Nanobody design against a glyoxalase from an Anaerolineae bacterium

Target: MFISGVHHIQLTAPPGCEPDARAFYIGLLGLDEIPKPRSLQDRGGVWFRTGNCDLHISPRENDTPPGTNWHVALRVKNAEALRRKLQEAGARIDPAPEIPGWKRFFGYDPFGNKLEFLEIA

Starting nanobody, numbered sequentially like the target: QVQLVESGGGLVQPRGSLRLSCAASGFDFSEAAMSWYRQAPGKEREMVSTIYSSGRYINYSDSVKGRFTISRDNAKNTVYLHMNSLKPEDTAVYYCNALDGYLNPWGQGTQVTVSS

Here is the predicted structure of the unmutated complex.
């Protein structure tokens, strides 16, 4: 089999996004930042560890993703606790249609990227 | 030392206005998201407004939208909350908070009282 997995996910944000990305992904979500390779140090953006797959926030001129259904789903250990933390911090939260055995909701980063937060027992 | 110091609270009549300030020191203010929270007696602390480091991304709770305005001055390391059309239900201790990715410090709060 040629494909063995997803290596990382890239989301975009406007140039100069790095502090706002850190405030959300480190400050609210509790992710660890990882260093970019030396060959990419001159480029903007910030990389985060999400466990088995990394998340990159890369700058571009587009201010927002379009209002579409595409999104990244992140596995979380306690979806309800995270939902409350994000809601109490003023992040936009949308309910997700129920799937039996799944605890999930949608949230948005400051750039408008849609995120699904998902706990499966 | 990381420090957030709120000021500008006080007693105000209904439909009045008030400006809160939060002065920050000991961390990189220009890279932090700044928030105002409030806590009324017997209630949970709630978000009032958040402004991200660039000033481009701002959130308001529904209860204050259209009446309150958050702003920041990165040169002065200060975040402001301009409160207009105040109501008795706005009475609370108002807290400043930073999302800096490390300590996420809180201020000690400033009391706002809207007379009934």
């Amino acid at each position: 089999m040629f494909i063995s997995g997803v290596h990382h996910i890239q989301l975009t944000a406007p140039p100069g996004c790095e502090p706002d990305a850190r405030a959300f992904y480190i400050g609210l979500l509790g992710l660890d930042e990882i260093p970019k390779p030396r060959s990419l140090q001159d480029r903007g953006g910030v990389w985060f560890r999400t466990g088995n797959c990394d998340l990159h926030i890369s700058p571009r001129e587009n201010d927002t993703p379009p209002g579409t259904n595409w999104h990244v789903a992140l596995r979380v250990k306690n979806a309800e606790a995270l939902r409350r933390k994000l809601q109490e911090a003023g992040a936009r939260i949308d309910p997700a249609p129920e799937i039996p055995g799944w605890k999930r909701f949608f949230g948005y980063d400051p750039f408008g990227n849609k995120l699904e937060f998902l706990e499966i027992a | 030392q990381v420090q957030l110091v709120e000021s500008g609270g006080g007693l105000v009549q209904p439909r009045g206005s008030l400006r809160l300030s939060c002065a920050a020191s000991g961390f990189d203010f220009s890279e932090a998201a700044m928030s105002w929270y409030r806590q009324a007696p017997g209630k949970e602390r709630e978000m009032v407004s958040t402004i991200y480091s660039s000033g481009r991304y701002i959130n308001y709770s529904d209860s204050v939208k259209g009446r309150f305005t958050i702003s920041r001055d990165n040169a002065k390391n200060t975040v402001y909350l301009h409160m207009n059309s105040l109501k008795p239900e706005d009475t609370a201790v108002y807290y400043c908070n930073a999302l800096d990715g490390y300590l996420n410090p809180w201020g000690q709060g400033t009391q706002v009282t809207v007379s009934s």

Nothing here is measured in the lab; all structures and outcomes are computed predictions.

Candidate 1. Lysine in place of the nanobody's Ser54 and phenylalanine in place of its Tyr57, both in CDR2: a probable wash for predicted binding. Lys54 gives up the serine's hydrogen bond to target Asp20 and only grazes that area. Phe57 keeps the ring against target Pro110 and Phe111 and adds Pro14, so a loss and a gain may cancel. The starting design remains the parent.

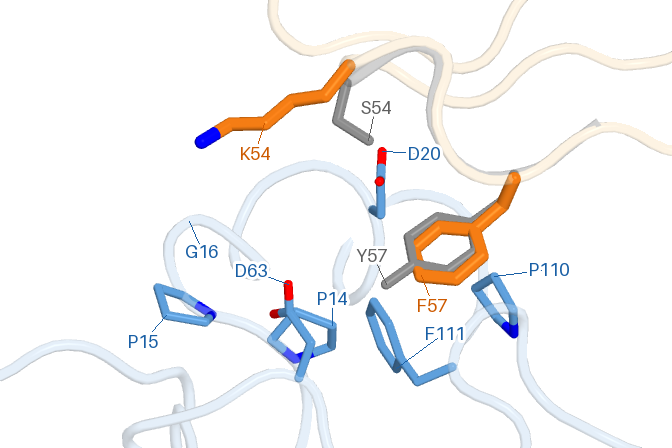
Phe57 and Lys54 (orange, with the old side chains gray) near target Pro14, Asp20, Pro110 and Phe111 (blue). In every panel, a dashed line is a polar contact in that particular model; the discussion ignores those that don't recur across predictions.

Candidate 2. With glutamate in place of Tyr57 and serine in place of CDR3's Gly101, the target is predicted to be engaged far worse than by the parent. No reliable pose emerges. Gly101 only brushed target Ile26 and Gly27, so I suspect the charge replacing a ring against nonpolar Pro110 and Phe111.

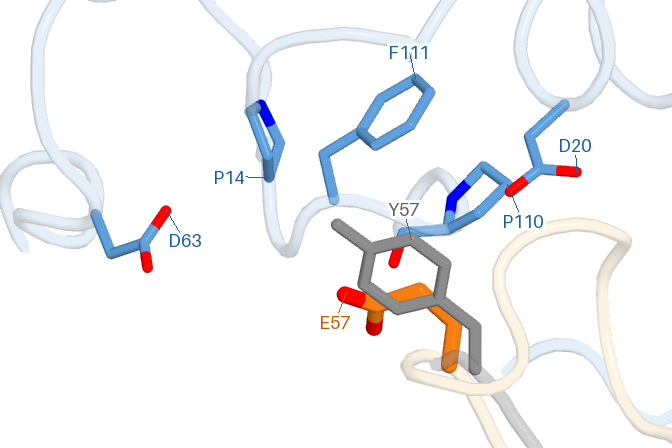
Glutamate in place of Tyr57, with target Pro14, Pro110 and Phe111.

Candidate 3. Introduce phenylalanine in place of Tyr52 and methionine in place of Arg56, both in CDR2, and predicted binding declines steeply. In the parent, Tyr52 lies against target Asp20, Ala23 and Pro110, and Arg56 against Pro14. The variant has no dependable pose, and either edit could be responsible.

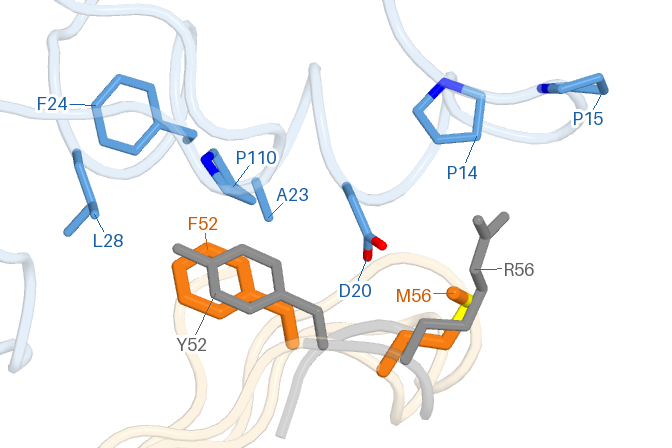
Phe52 and Met56, with target Pro14, Asp20, Ala23 and Pro110.

Candidate 4. What phenylalanine in place of both Tyr52 and Tyr57 does is sharply reduce predicted binding. The complex is again uncertain. Phe57 was tolerated in candidate 1, which points to the hydroxyl lost at position 52. Tyr52 shows packing but no hydrogen bond, so its contacts don't explain that sensitivity.

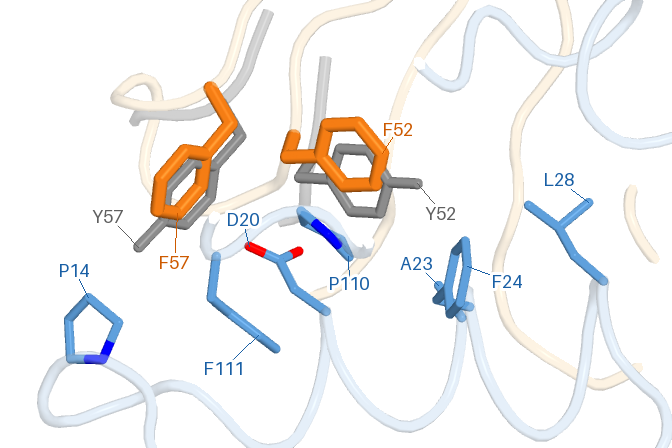
Phe52 and Phe57, with target Asp20, Ala23, Pro110 and Phe111.

Candidate 5. Glutamate in place of CDR3's Leu99 and phenylalanine in place of Gly101: a probable large impairment in modelled binding. Leu99 rested on target Leu28, an unwelcoming neighbour for a carboxylate. With no trustworthy pose, I can't exclude a contribution from the bulk added at 101.

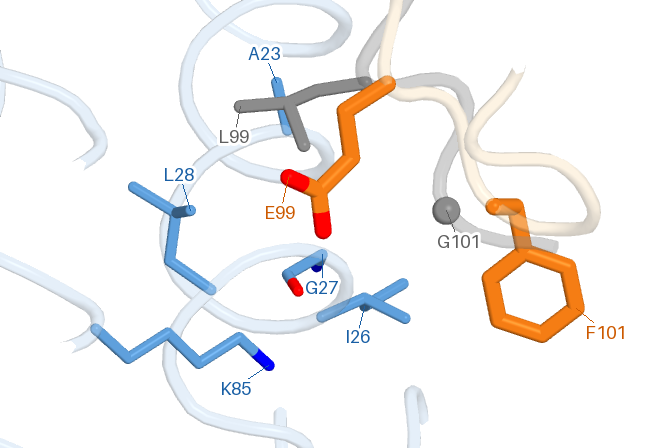
Phe101 and Glu99, with target Ile26, Gly27 and Leu28.

Candidate 6. With histidine in place of CDR1's Glu31 and leucine in place of Tyr52, predicted engagement is much poorer than the parent's. Glu31 lay against target Pro19, and the new contacts can't be placed. Leucine lacks both the tyrosine's flat ring and its hydroxyl, making it the likelier cause.

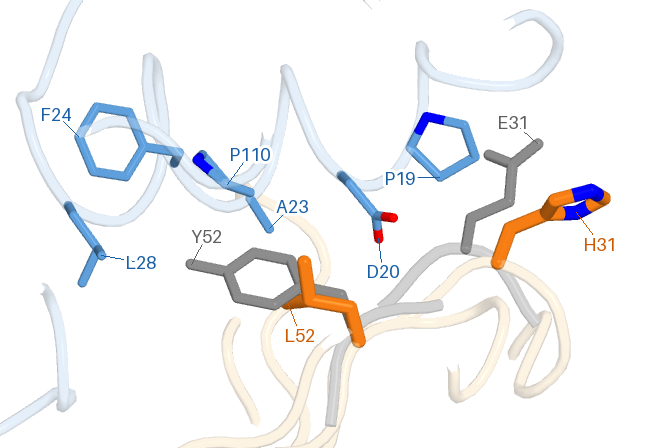
Leu52 and His31, with target Pro19, Asp20, Ala23 and Pro110.

Candidate 7. Introduce tryptophan in place of Tyr57 and valine in place of Leu99, and you get a decline in predicted binding. Trp57 keeps target Pro110 and Phe111, adds Pro14 and Asp20, and hydrogen-bonds to the Pro110 backbone. But Val99 trades target Leu28 for Ala23 and Gly27, while the nanobody's Tyr52 leaves Ala23 and Ser54 loses its bond to Asp20. The gains apparently don't cover these losses.

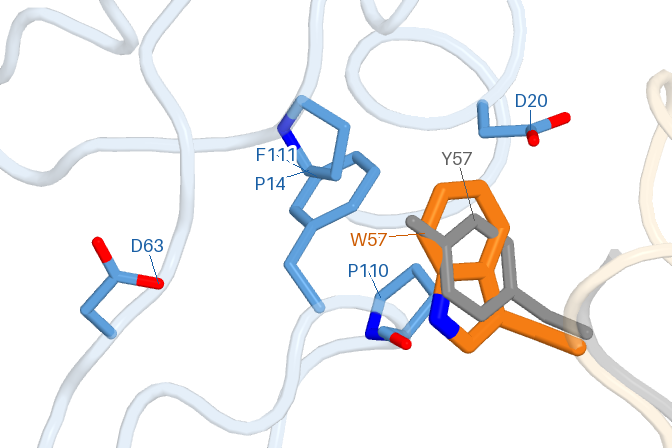
Tryptophan in place of Tyr57, with target Pro14, Asp20, Pro110 and Phe111.

Candidate 8. Arginine in place of Tyr57, with asparagine in place of Gly101, greatly reduces predicted binding. No convincing pose is found. Alongside candidate 2, this suggests that target Pro110 and Phe111 suit neither sign of charge, though position 101 changes both times.

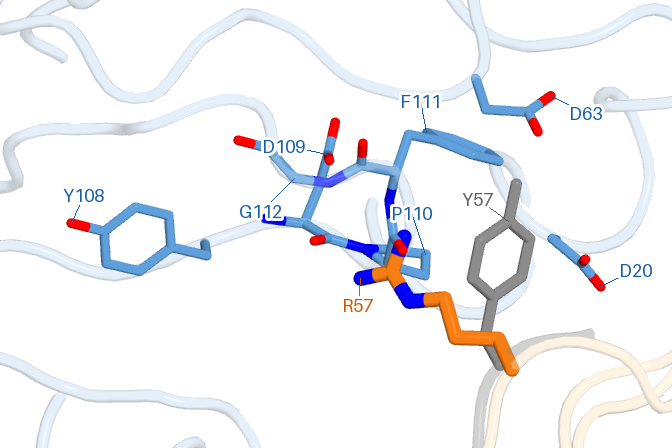
Arg57 laid onto the parent's pose, with target Asp20, Asp63, Pro110 and Phe111.

Candidate 9. Glutamine in place of CDR2's Asn59 and tryptophan in place of Gly101: a probable impairment in predicted binding. Gln59 keeps the hydrogen bond to the backbone of target Gly90, and Trp101 settles against Ile26. The nanobody's Tyr52 loses target Ala23, but other packing is gained, so the contacts give no clear explanation.

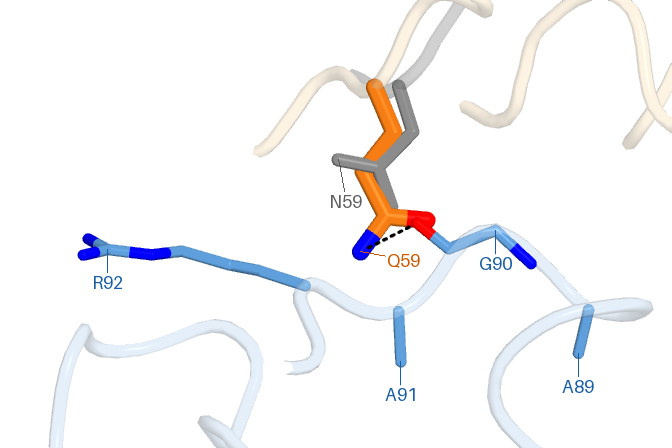
Glutamine in place of Asn59, with target Ala89, Gly90 and Ala91.

Candidate 10. With glycine in place of CDR2's Ser53 and threonine in place of Tyr57, the target is modelled as far less well engaged, and the pose is unreliable. Ser53 bonded to target Asp20 through both backbone and hydroxyl. Glycine removes the hydroxyl and may loosen the loop, while threonine is probably too short to cover Pro110 and Phe111.

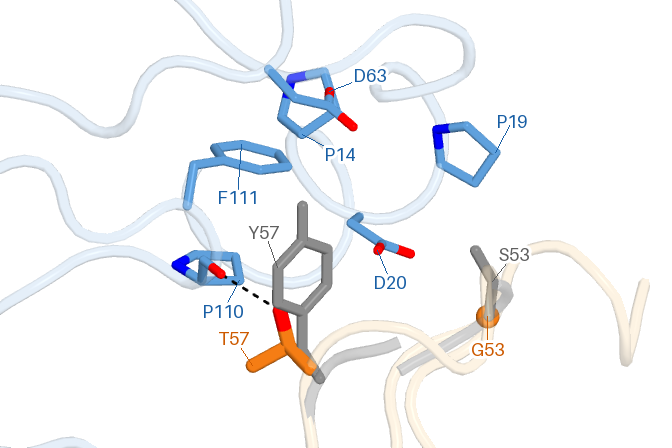
Thr57 and Gly53, with target Asp20, Pro110 and Phe111.

Candidate 11. Introduce aspartate in place of Tyr52 and glutamine in place of Ser54, and expected binding falls steeply. There is no firm pose to inspect. Asp52 would replace ring packing with a negative charge beside target Asp20, and Gln54 may be too long to reproduce the serine's hydrogen bond there.

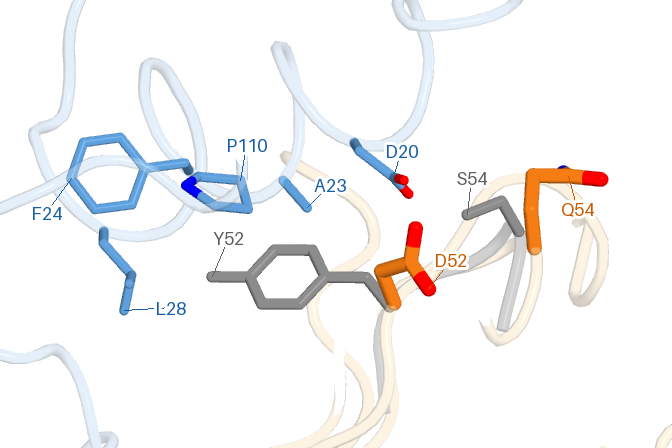
Asp52 and Gln54 laid onto the parent's pose, with target Asp20, Ala23 and Pro110.

Candidate 12. What alanine in place of Ser53 and leucine in place of Gly101 do, basically, is leave predicted binding as it was. Ala53 keeps the backbone bond to target Asp20 and packs against Pro19, while neighbouring Ser54 adds its own backbone bond to Asp20. The hydroxyl at 53 therefore looks dispensable. Leu101 finds no lasting contact, and the parent is unchanged.

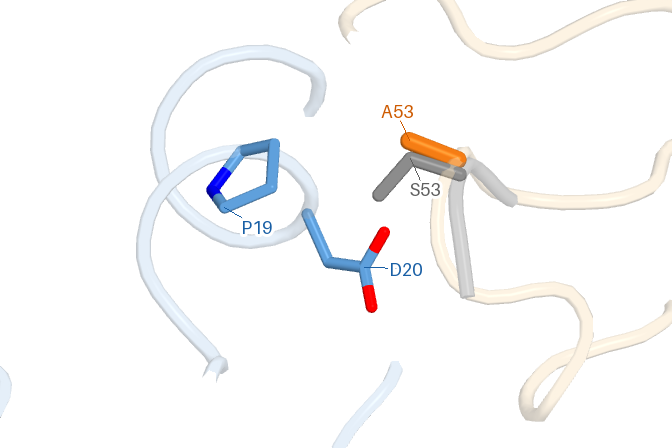
Alanine in place of Ser53, with target Pro19 and Asp20.

Candidate 13. Leucine in place of Tyr52 and aspartate in place of Arg56: a probable severe loss of predicted binding. The nanobody can't be placed with confidence. The ring against target Asp20, Ala23 and Pro110 is gone again, and the charge reversal beside Pro14 may compound the damage.

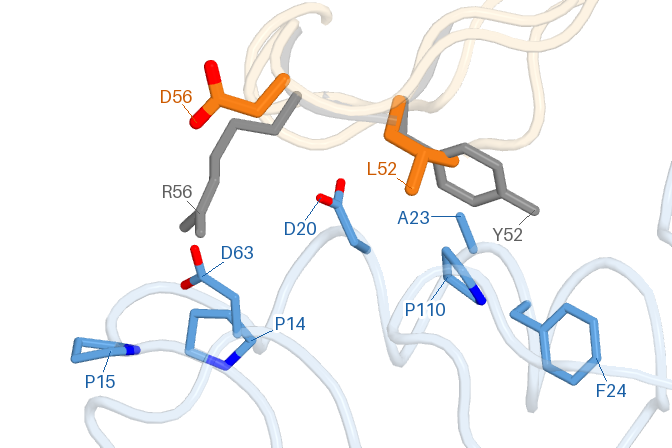
Leu52 and Asp56 laid onto the parent's pose, with target Pro14, Asp20, Ala23 and Pro110.

Candidate 14. With leucine in place of Ser54 and isoleucine in place of Leu99, predicted engagement is far below the parent's, and no pose is dependable. Leu54 can't offer target Asp20 a side-chain hydrogen bond, but that loss was tolerated in candidate 1. Isoleucine, branched near the backbone like the valine in candidate 7, may fit poorly against Leu28.

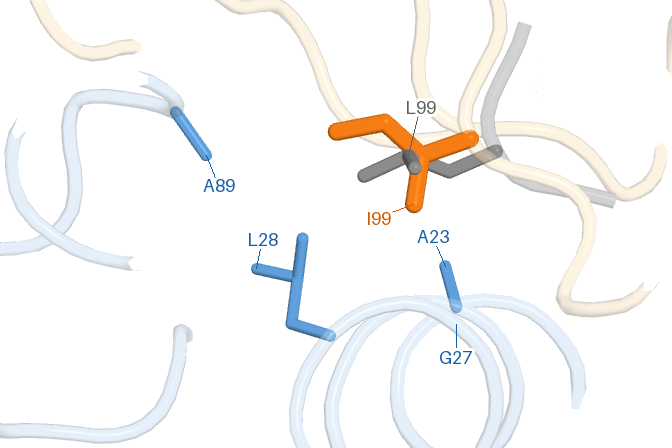
Isoleucine in place of Leu99, with target Ala23, Gly27 and Leu28.

Candidate 15. Introduce leucine in place of both Ser53 and Gly101, and you get a large decline in predicted binding. This differs from candidate 12 only in having leucine rather than alanine at 53, which isolates the cause. The pose is uncertain, but I infer that target Pro19 and Asp20 leave little room there.

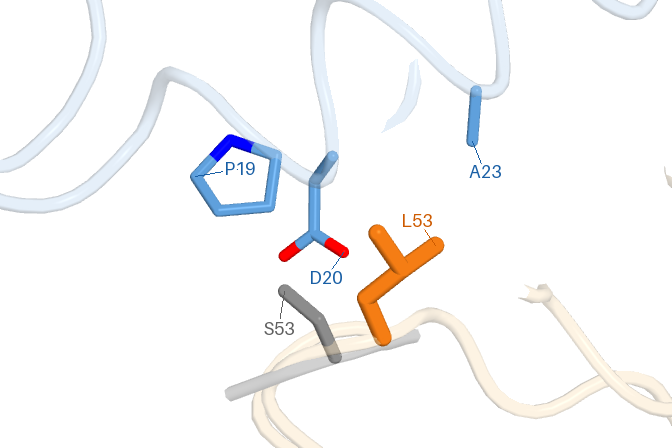
Leucine in place of Ser53, with target Pro19, Asp20 and Ala23.

Candidate 16. What phenylalanine in place of Tyr57 and tryptophan in place of Leu99 do is boost predicted binding. Phe57 again adds target Pro14 to Pro110 and Phe111. Trp99 keeps Leu28 and also reaches Ala23, plausibly covering more nonpolar helix surface. Candidate 1 hints that the tryptophan matters, but neither edit is tested alone. Both carry forward into the new parent.

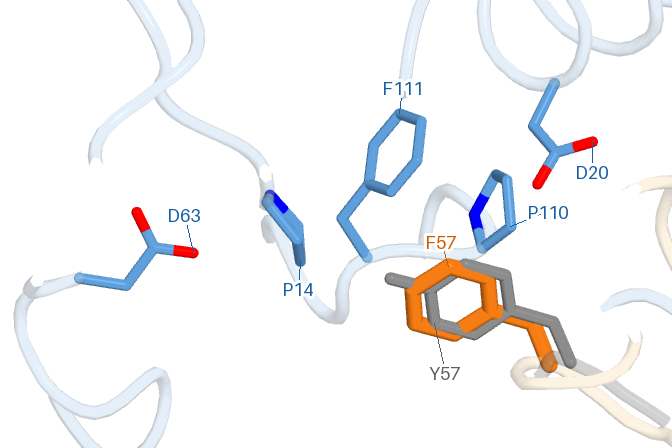
Phenylalanine in place of Tyr57, with target Pro14, Pro110 and Phe111.

Candidate 17. Tyrosine in place of CDR3's Asp100 and leucine in place of Gly101: a probable improvement in predicted binding. Both old residues only skimmed the target helix around Arg22 and Ala23. Tyr100 makes no persistent contact, but Leu101 now rests on target Ile26. The nanobody's Glu31 gains a salt bridge to Arg22, Tyr52 reaches Phe24, and Ser53's hydroxyl switches from Asp20 to the Pro19 backbone. Leu101 brought no gain in candidate 12, so its value may depend on its neighbours. This becomes the parent.

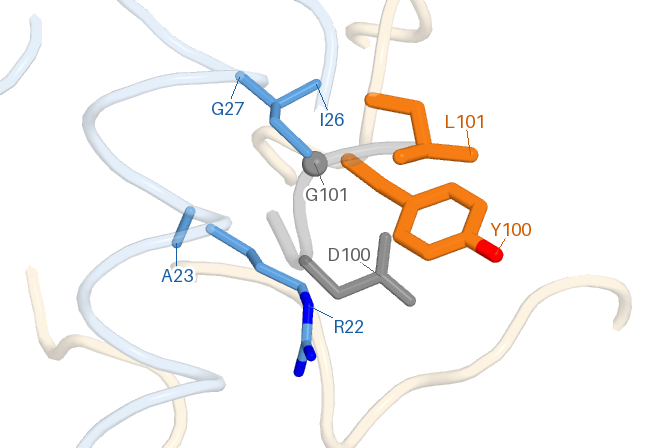
Leu101 and Tyr100, with target Arg22, Ala23, Ile26 and Gly27.

Candidate 18. With glutamine in place of CDR2's Thr50 and isoleucine in place of Phe57, the target is predicted to be engaged far worse than by the parent. Gln50 preserves the hydrogen bond to the backbone of target Ala89. Ile57 holds Pro110 and Phe111 but lets go of Pro14, Cys17 and Asp20, suggesting that hydrophobicity can't replace a ring's reach. The nanobody also loses Glu31's salt bridge and Tyr52's contact with Phe24. Neither edit is kept.

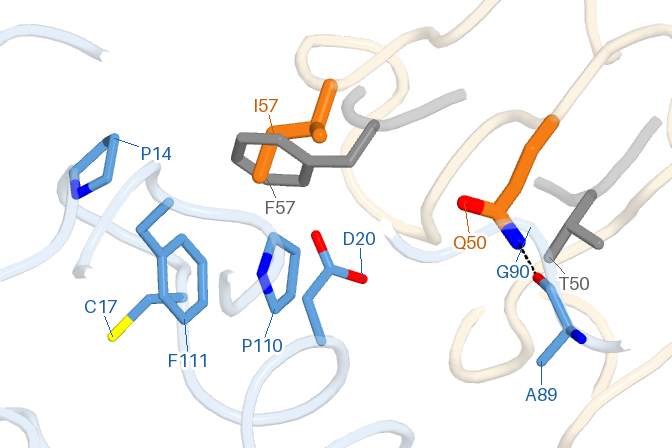
Ile57 and Gln50, with target Pro14, Cys17, Ala89, Pro110 and Phe111.

The best design is candidate 17, carrying Phe57, Trp99, Tyr100 and Leu101. It is predicted to bind far better than the start, with moderate confidence in the interface.

Final sequence: QVQLVESGGGLVQPRGSLRLSCAASGFDFSEAAMSWYRQAPGKEREMVSTIYSSGRFINYSDSVKGRFTISRDNAKNTVYLHMNSLKPEDTAVYYCNAWYLYLNPWGQGTQVTVSS

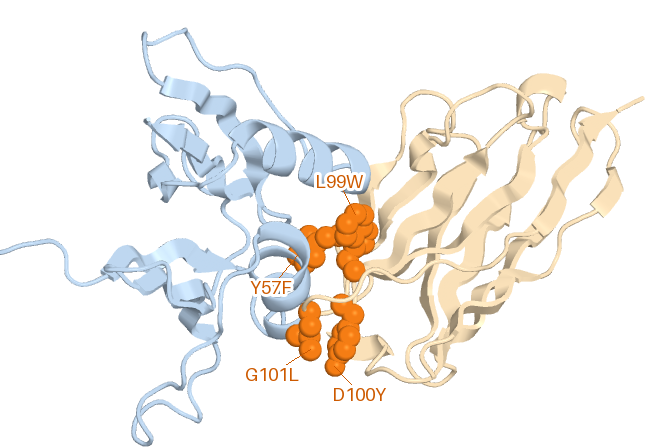
The final complex, with the target pale blue, the nanobody pale orange and the changed side chains as orange spheres.

The predictions favor aromatic packing in CDR2: tyrosine at 52 against target Asp20, Phe24 and Pro110, and phenylalanine or tyrosine at 57 against Pro110 and Phe111. Between them, position 53 should stay serine or alanine, with Ser54 helping to hydrogen-bond Asp20. In CDR3 they favor tryptophan at 99 against target Leu28, Lys85 and Ala89, accompanied by Tyr100 and by Leu101 on Ile26. Around this core, the best model pairs the nanobody's Glu31 with target Arg22 and Tyr102 with Asp32, while Tyr37, Thr50 and Asn59 bond to the target backbone from Glu88 to Gly90.

The predictions argue against replacing Tyr52, adding bulk at 53, putting charged or non-aromatic residues at 57, or using glutamate, valine or isoleucine at 99. Because the edits came in pairs, most of these preferences remain inferences.